Scientist: The target is a DUF424 family protein from Thermoprotei: MTNPLRCYYYPNIALSSTCIVVEERWCYVKVHRKGRDVLVAVCDEALLGREIQAGDLRLRVKEEFYGGVRVRVSEIASYLEEATIVNALGNDVVSELAKLIEVVMDAAVDIGGVLHVQLLLR

The starting binder is a nanobody, numbered sequentially along its chain: QVQLVESGGGSVQAGGSLRLSCAASGYISSNYILAWFRQAPGKGDERVAVIYTPTDVRNYADSVKGRFTISQDNAKNTVYLQMNSLKPEDTALYYCASVDLQLPKSFDTNWGQGTQVTVSS

Colleague: Every structure and outcome here is predicted, and none is measured.

Scientist: What happens with the binder edits Val57 to Ala and Pro104 to Tyr?

Colleague: The pair is predicted to be advantageous and becomes the running best. In CDR2, Ala57 keeps valine's contacts with target Asp106 and Ala107. In CDR3, proline lay against target Lys62, whereas tyrosine reaches Leu59 and Tyr66, plausible partners for an aromatic ring. Binder Thr55 also gains a hydrogen bond to the target's Asp106 backbone, and binder Lys65 a salt bridge to target Glu102.

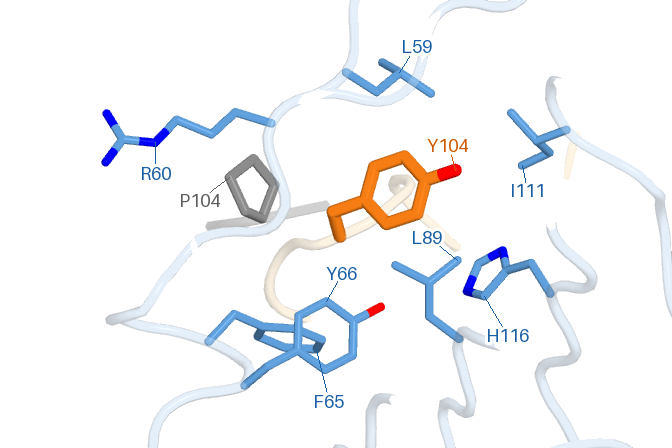
Pro104 to Tyr near target Leu59 and Tyr66, with the old side chain gray, the new one orange and target residues blue. Dashes in these pictures mark polar contacts in a single prediction; the description keeps to bonds found in a majority of the models.

Scientist: How does Thr109 to Asn fare?

Colleague: It is predicted to be severely damaging, so threonine stays. This CDR3 residue hydrogen-bonds to target Asp37, and the mutant cannot be placed reliably. Asparagine also forms hydrogen bonds, so threonine's particular reach or branched shape may matter.

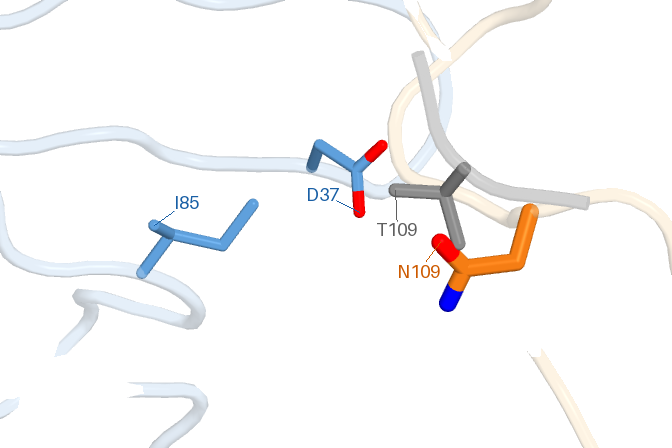
Thr109 to Asn, laid onto the earlier design's pose, with target Asp37 and Ile85.

Scientist: What about Tyr52 to Leu with Phe107 to Ile?

Colleague: That mutant is predicted to be very damaging and is dropped. Binder Tyr52 touches target Val103, Ala107 and Leu119 and hydrogen-bonds to the Leu120 backbone. Binder Phe107 rests against target Lys34, Asp37, Leu39 and Ile85. Smaller aliphatic groups may fill these sites poorly, but no dependable complex emerges to show it.

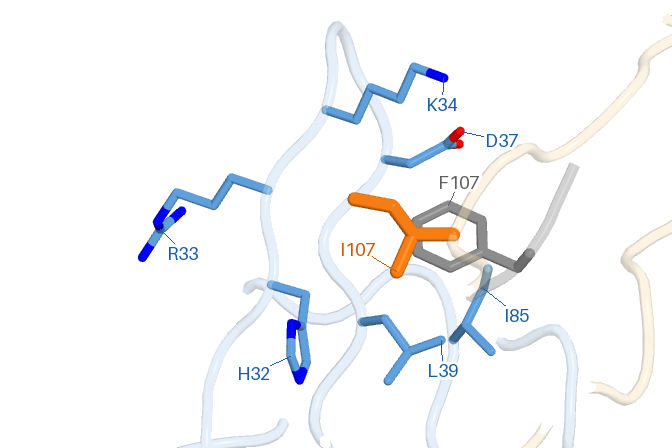
Phe107 to Ile among target Lys34, Asp37, Leu39 and Ile85.

Scientist: And Ala35 to Gly with Leu101 to Val?

Colleague: These edits are predicted to be damaging, and neither is kept. Binder Ala35 in CDR1 only grazes target Leu120, while Leu101 in CDR3 meets target Gln118. The mutant's placement is uncertain. Glycine might loosen the fold, or valine might fall short of its partner.

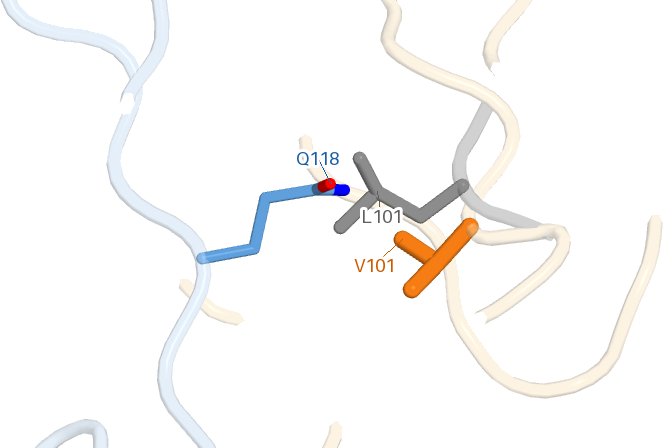
Leu101 to Val beside target Gln118.

Scientist: What comes of Ala57 to Tyr and Tyr104 to Phe?

Colleague: Together they are predicted to be highly damaging, so the running best stands. A ring at 57 could crowd target Asp106 and Ala107, where alanine fits, while phenylalanine removes a hydroxyl near target Leu59 and Tyr66. Without a trustworthy model of the mutant, both explanations are tentative.

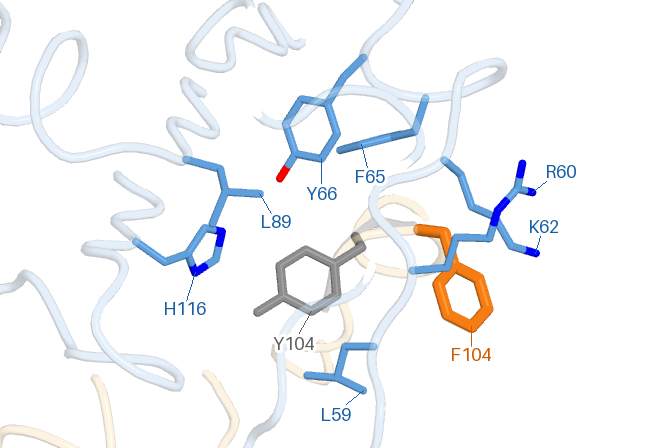
Tyr104 to Phe with target Leu59, Tyr66 and His116.

Scientist: What does Lys105 to Glu do?

Colleague: This edit is predicted to be strongly advantageous and is carried forward. The CDR3 lysine put a positive charge close to target Lys62. Glutamate instead lies against that residue and forms a salt bridge, so the gain probably comes from turning repulsion into attraction.

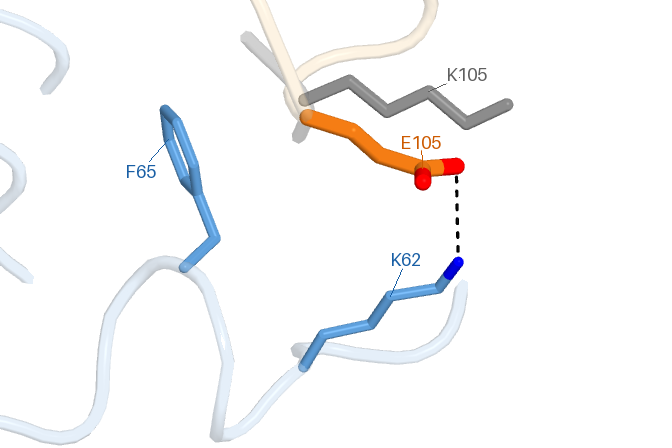
Lys105 to Glu beside target Lys62 and Phe65.

Scientist: How about Asn59 to Trp?

Colleague: Tryptophan there is predicted to be very damaging, and asparagine remains. Asn59 in CDR2 sits against target Val103, whereas the large ring finds no lasting partner, perhaps because it cannot fit the same spot. Binder Arg47 gains packing and a hydrogen bond at target Leu121, apparently too little to compensate.

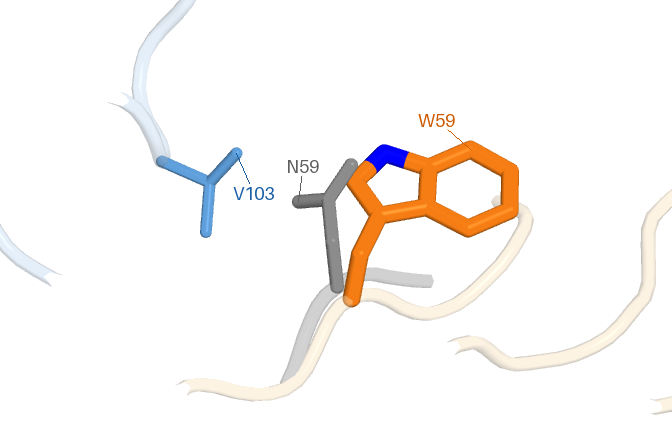
Asn59 to Trp with target Val103.

Scientist: Suppose Ala35 to Ile comes with Thr109 to Lys?

Colleague: The combination is predicted to be severely damaging and is discarded. No convincing arrangement on the target emerges. Isoleucine adds bulk where alanine skims target Leu120, and lysine replaces the threonine bonded to target Asp37. An opposite charge might seem to suit aspartate, but lysine may be too long here.

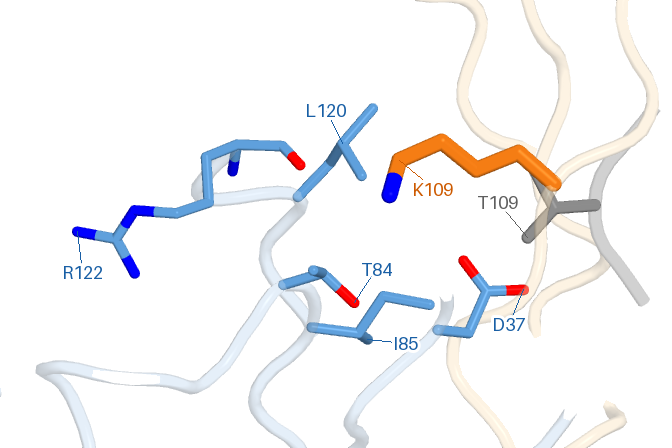
Thr109 to Lys, laid onto the earlier design's pose, with target Asp37, Ile85 and Arg122.

Scientist: What is the effect of Tyr104 to Met?

Colleague: It is predicted to be tolerated, with little change, so the running best keeps tyrosine. The ring by now lies against target Leu59, Ile111 and His116; methionine meets Leu59, Tyr66 and Leu89, while binder Pro54 loses target Val109. One set of largely hydrophobic contacts seems to substitute for another.

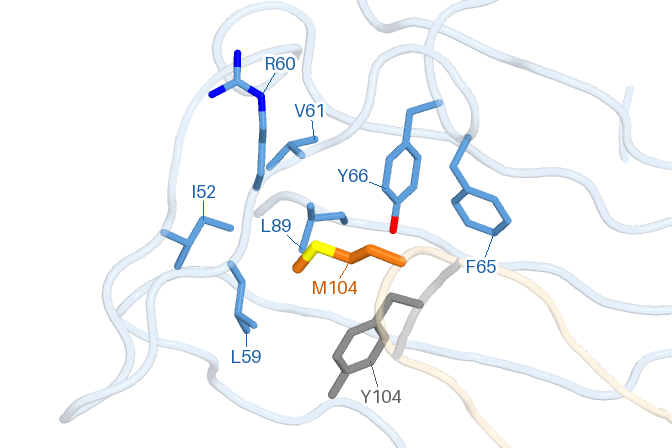
Tyr104 to Met among target Leu59, Tyr66 and Leu89.

Scientist: And Leu101 to Trp together with Phe107 to Trp?

Colleague: This mutant is predicted to be advantageous and becomes the running best. Trp101 retains target Gln118 and adds Val109 and His116. Trp107 keeps target Lys34, Asp37 and Leu39 and adds His32 and Arg33, giving up Ile85 and a backbone hydrogen bond to Lys34. Binder Ile33 and Asp100 also pick up target Gln118. Broader rings plausibly cover more surface, though their separate contributions are unknown.

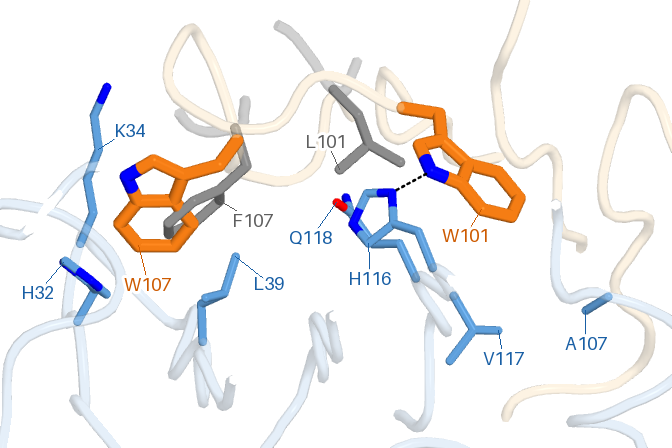
Leu101 to Trp and Phe107 to Trp with target His32, Lys34, His116 and Gln118.

Scientist: Where do Ile33 to Tyr and Tyr52 to Phe lead?

Colleague: They are predicted to be highly damaging and are left behind. Ile33 in CDR1 nestles against target Gln118, Leu119 and Leu120, where tyrosine may be too bulky. Phenylalanine at 52 lacks the hydroxyl that likely bonds to the target's Leu120 backbone. The mutant's own contacts are too uncertain to describe.

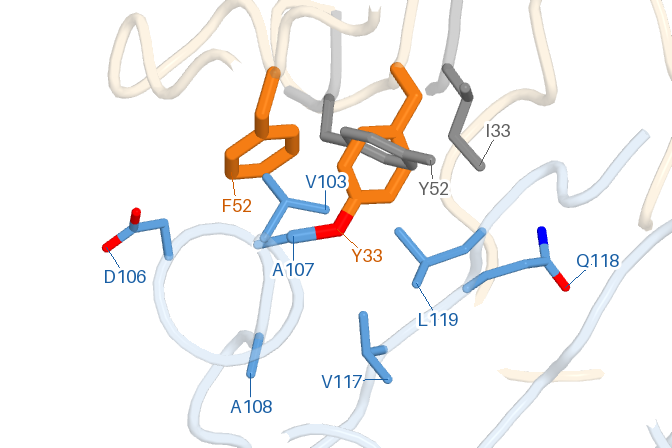
Ile33 to Tyr and Tyr52 to Phe with target Val103, Ala107, Gln118 and Leu119.

Scientist: What about Tyr52 to Ser with Asn59 to Thr?

Colleague: This pair is also predicted to be very damaging, so neither stays. Thr59 still touches target Val103, as asparagine did. Ser52 keeps only target Ala107, losing Val103, Leu119 and the bond to the Leu120 backbone. Contacts shift around binder Trp107 and Asp108 too. The missing ring is a plausible cause, though it is not isolated.

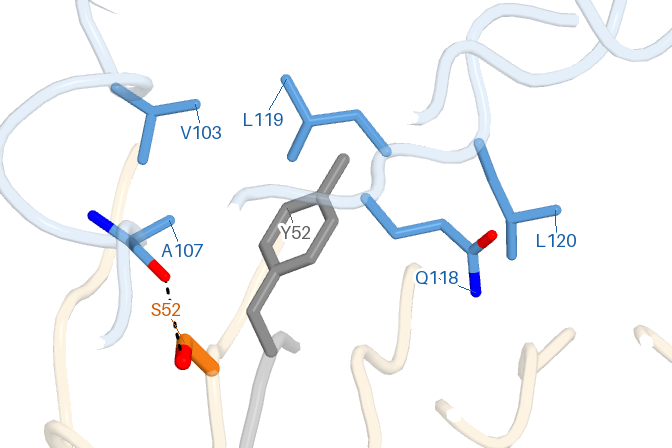
Tyr52 to Ser with target Val103, Ala107, Leu119 and Leu120.

Scientist: How do Thr55 to Ile and Ala57 to Lys turn out?

Colleague: They are predicted to be severely damaging, leaving the running best unchanged. Both original residues engage target Asp106 and Ala107, but neither replacement holds a contact. The binder shifts, its Asn59 leaving target Val103 and its Val99 leaving target Ile85 and Leu120. This part of CDR2 may need compact side chains, even beside an aspartate that could attract lysine.

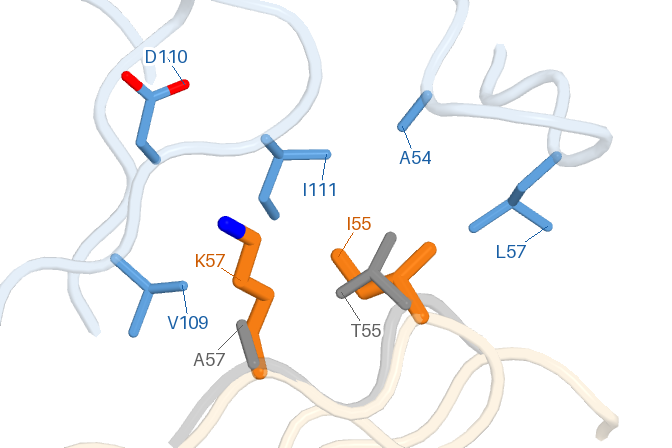
Thr55 to Ile and Ala57 to Lys, with the old binder laid onto the mutant's pose, near target Val109, Asp110 and Ile111.

Scientist: Take Ile33 to Leu, Leu103 to Val and Asp108 to Leu. What follows?

Colleague: The trio is predicted to be highly damaging and is set aside. Leu33 keeps target Leu119 and Leu120 but loses Gln118. Val103 no longer reaches target Leu59 and His116, and Leu108 merely brushes target Lys34, where aspartate made a salt bridge. Removing a like charge near target Asp37 apparently does not offset these losses.

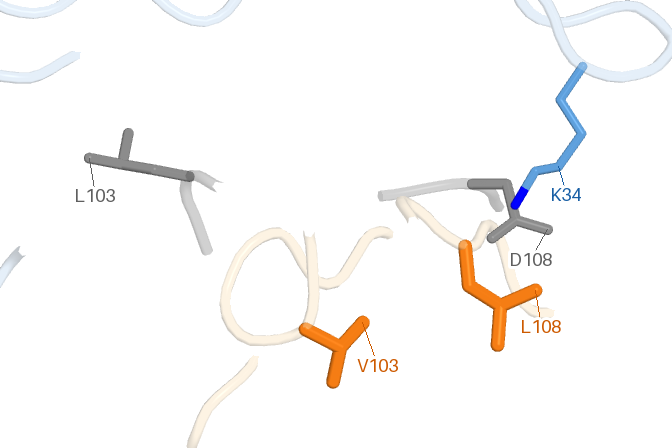
Leu103 to Val and Asp108 to Leu, with the old binder laid onto the mutant's pose and target Lys34 drawn.

Scientist: What happens with Thr53 to Ser and Arg58 to Thr?

Colleague: These CDR2 edits are predicted to be advantageous, and both join the running best. Position 53 has no stable target contact before or after, and 58 just skims target Val103 either way. Binder Trp107 gains target Phe65, while binder Trp101 loses target Val109. The contacts do not explain the improvement.

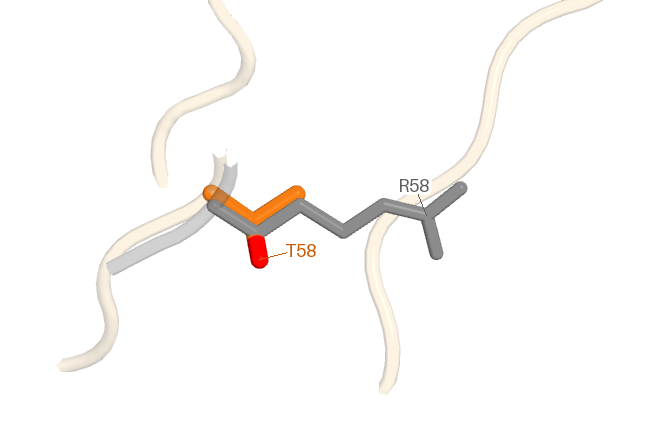
Arg58 to Thr, with no target residue close enough to draw.

Scientist: And Ile28 to Leu with Asp100 to Asn?

Colleague: That mutant is predicted to be tolerated, about level with the running best, and is not adopted. Neither residue at 28 in CDR1 steadily engages the target. At 100 in CDR3, a backbone hydrogen bond to target Gln118 fades to a glancing touch, suggesting that the bond is dispensable.

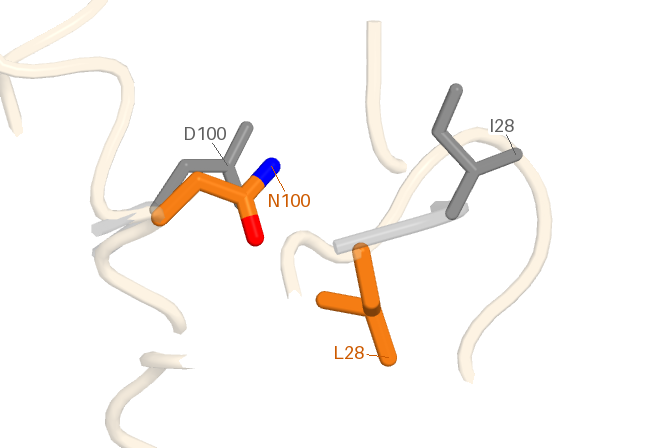
Ile28 to Leu and Asp100 to Asn, with no target residue near enough to show.

Scientist: What if Ile28 to Leu and Asp100 to Asn come with Tyr32 to Ala?

Colleague: The three are predicted to be advantageous and are all kept. Asn100 loses the bond to target Gln118, and none of the new residues holds a target contact. Since the other two edits were neutral together, Tyr32 to Ala appears decisive in their company. Tyr32 had no steady contact either, so the effect is probably indirect, perhaps letting the loops resettle. Binder Asn31 now hydrogen-bonds to target Gln118, and binder Trp101 trades target His116 for Leu39 and Ile85, although binder Tyr104 lets go of target Arg60 and Lys62.

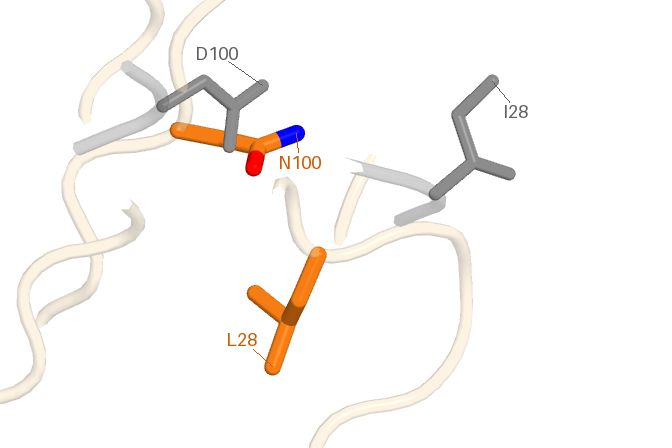
The Ile28 to Leu and Asp100 to Asn edits of this mutant, with no target residue within drawing range.

Scientist: Which design is best overall?

Colleague: That last mutant, which is predicted to be far better than the start. It carries Leu28, Ala32, Ser53, Ala57, Thr58, Asn100, Trp101, Tyr104, Glu105 and Trp107: QVQLVESGGGSVQAGGSLRLSCAASGYLSSNAILAWFRQAPGKGDERVAVIYSPTDATNYADSVKGRFTISQDNAKNTVYLQMNSLKPEDTALYYCASVNWQLYESWDTNWGQGTQVTVSS

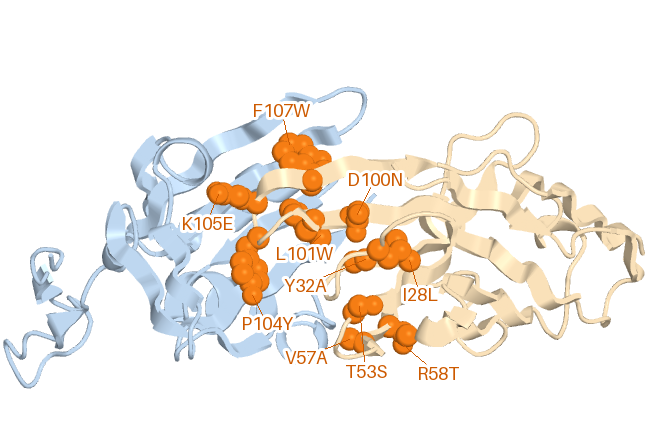
The whole final complex, with the target pale blue, the binder pale orange and side chains that differ from the start as orange spheres.

Scientist: So what does this target want from a binder?

Colleague: The predictions most clearly favor a negative charge at binder position 105, facing target Lys62. They also favor large CDR3 side chains: tryptophans at 101 and 107 around target Leu39, and tyrosine or methionine at 104 against target Leu59. Beside these sit polar pairings, binder Asp108 with target Lys34 and binder Thr109 with target Asp37.

Along target Gln118 to Leu120, the favored designs keep a branched Ile33 and the ring and hydroxyl of Tyr52, while compact Thr55 and Ala57 meet target Asp106. The framework contributes too, with Phe37 and Arg47 at target Leu120, and Asp45 and Trp111 at target Arg36.

The predictions argue against lysine at binder position 105, asparagine at 109 and tryptophan at 59. Less certainly, because those edits came in groups, they discourage replacing Tyr52, adding bulk at 33, 55 or 57, and trimming the hydrophobic side chains at 101, 103 or 107.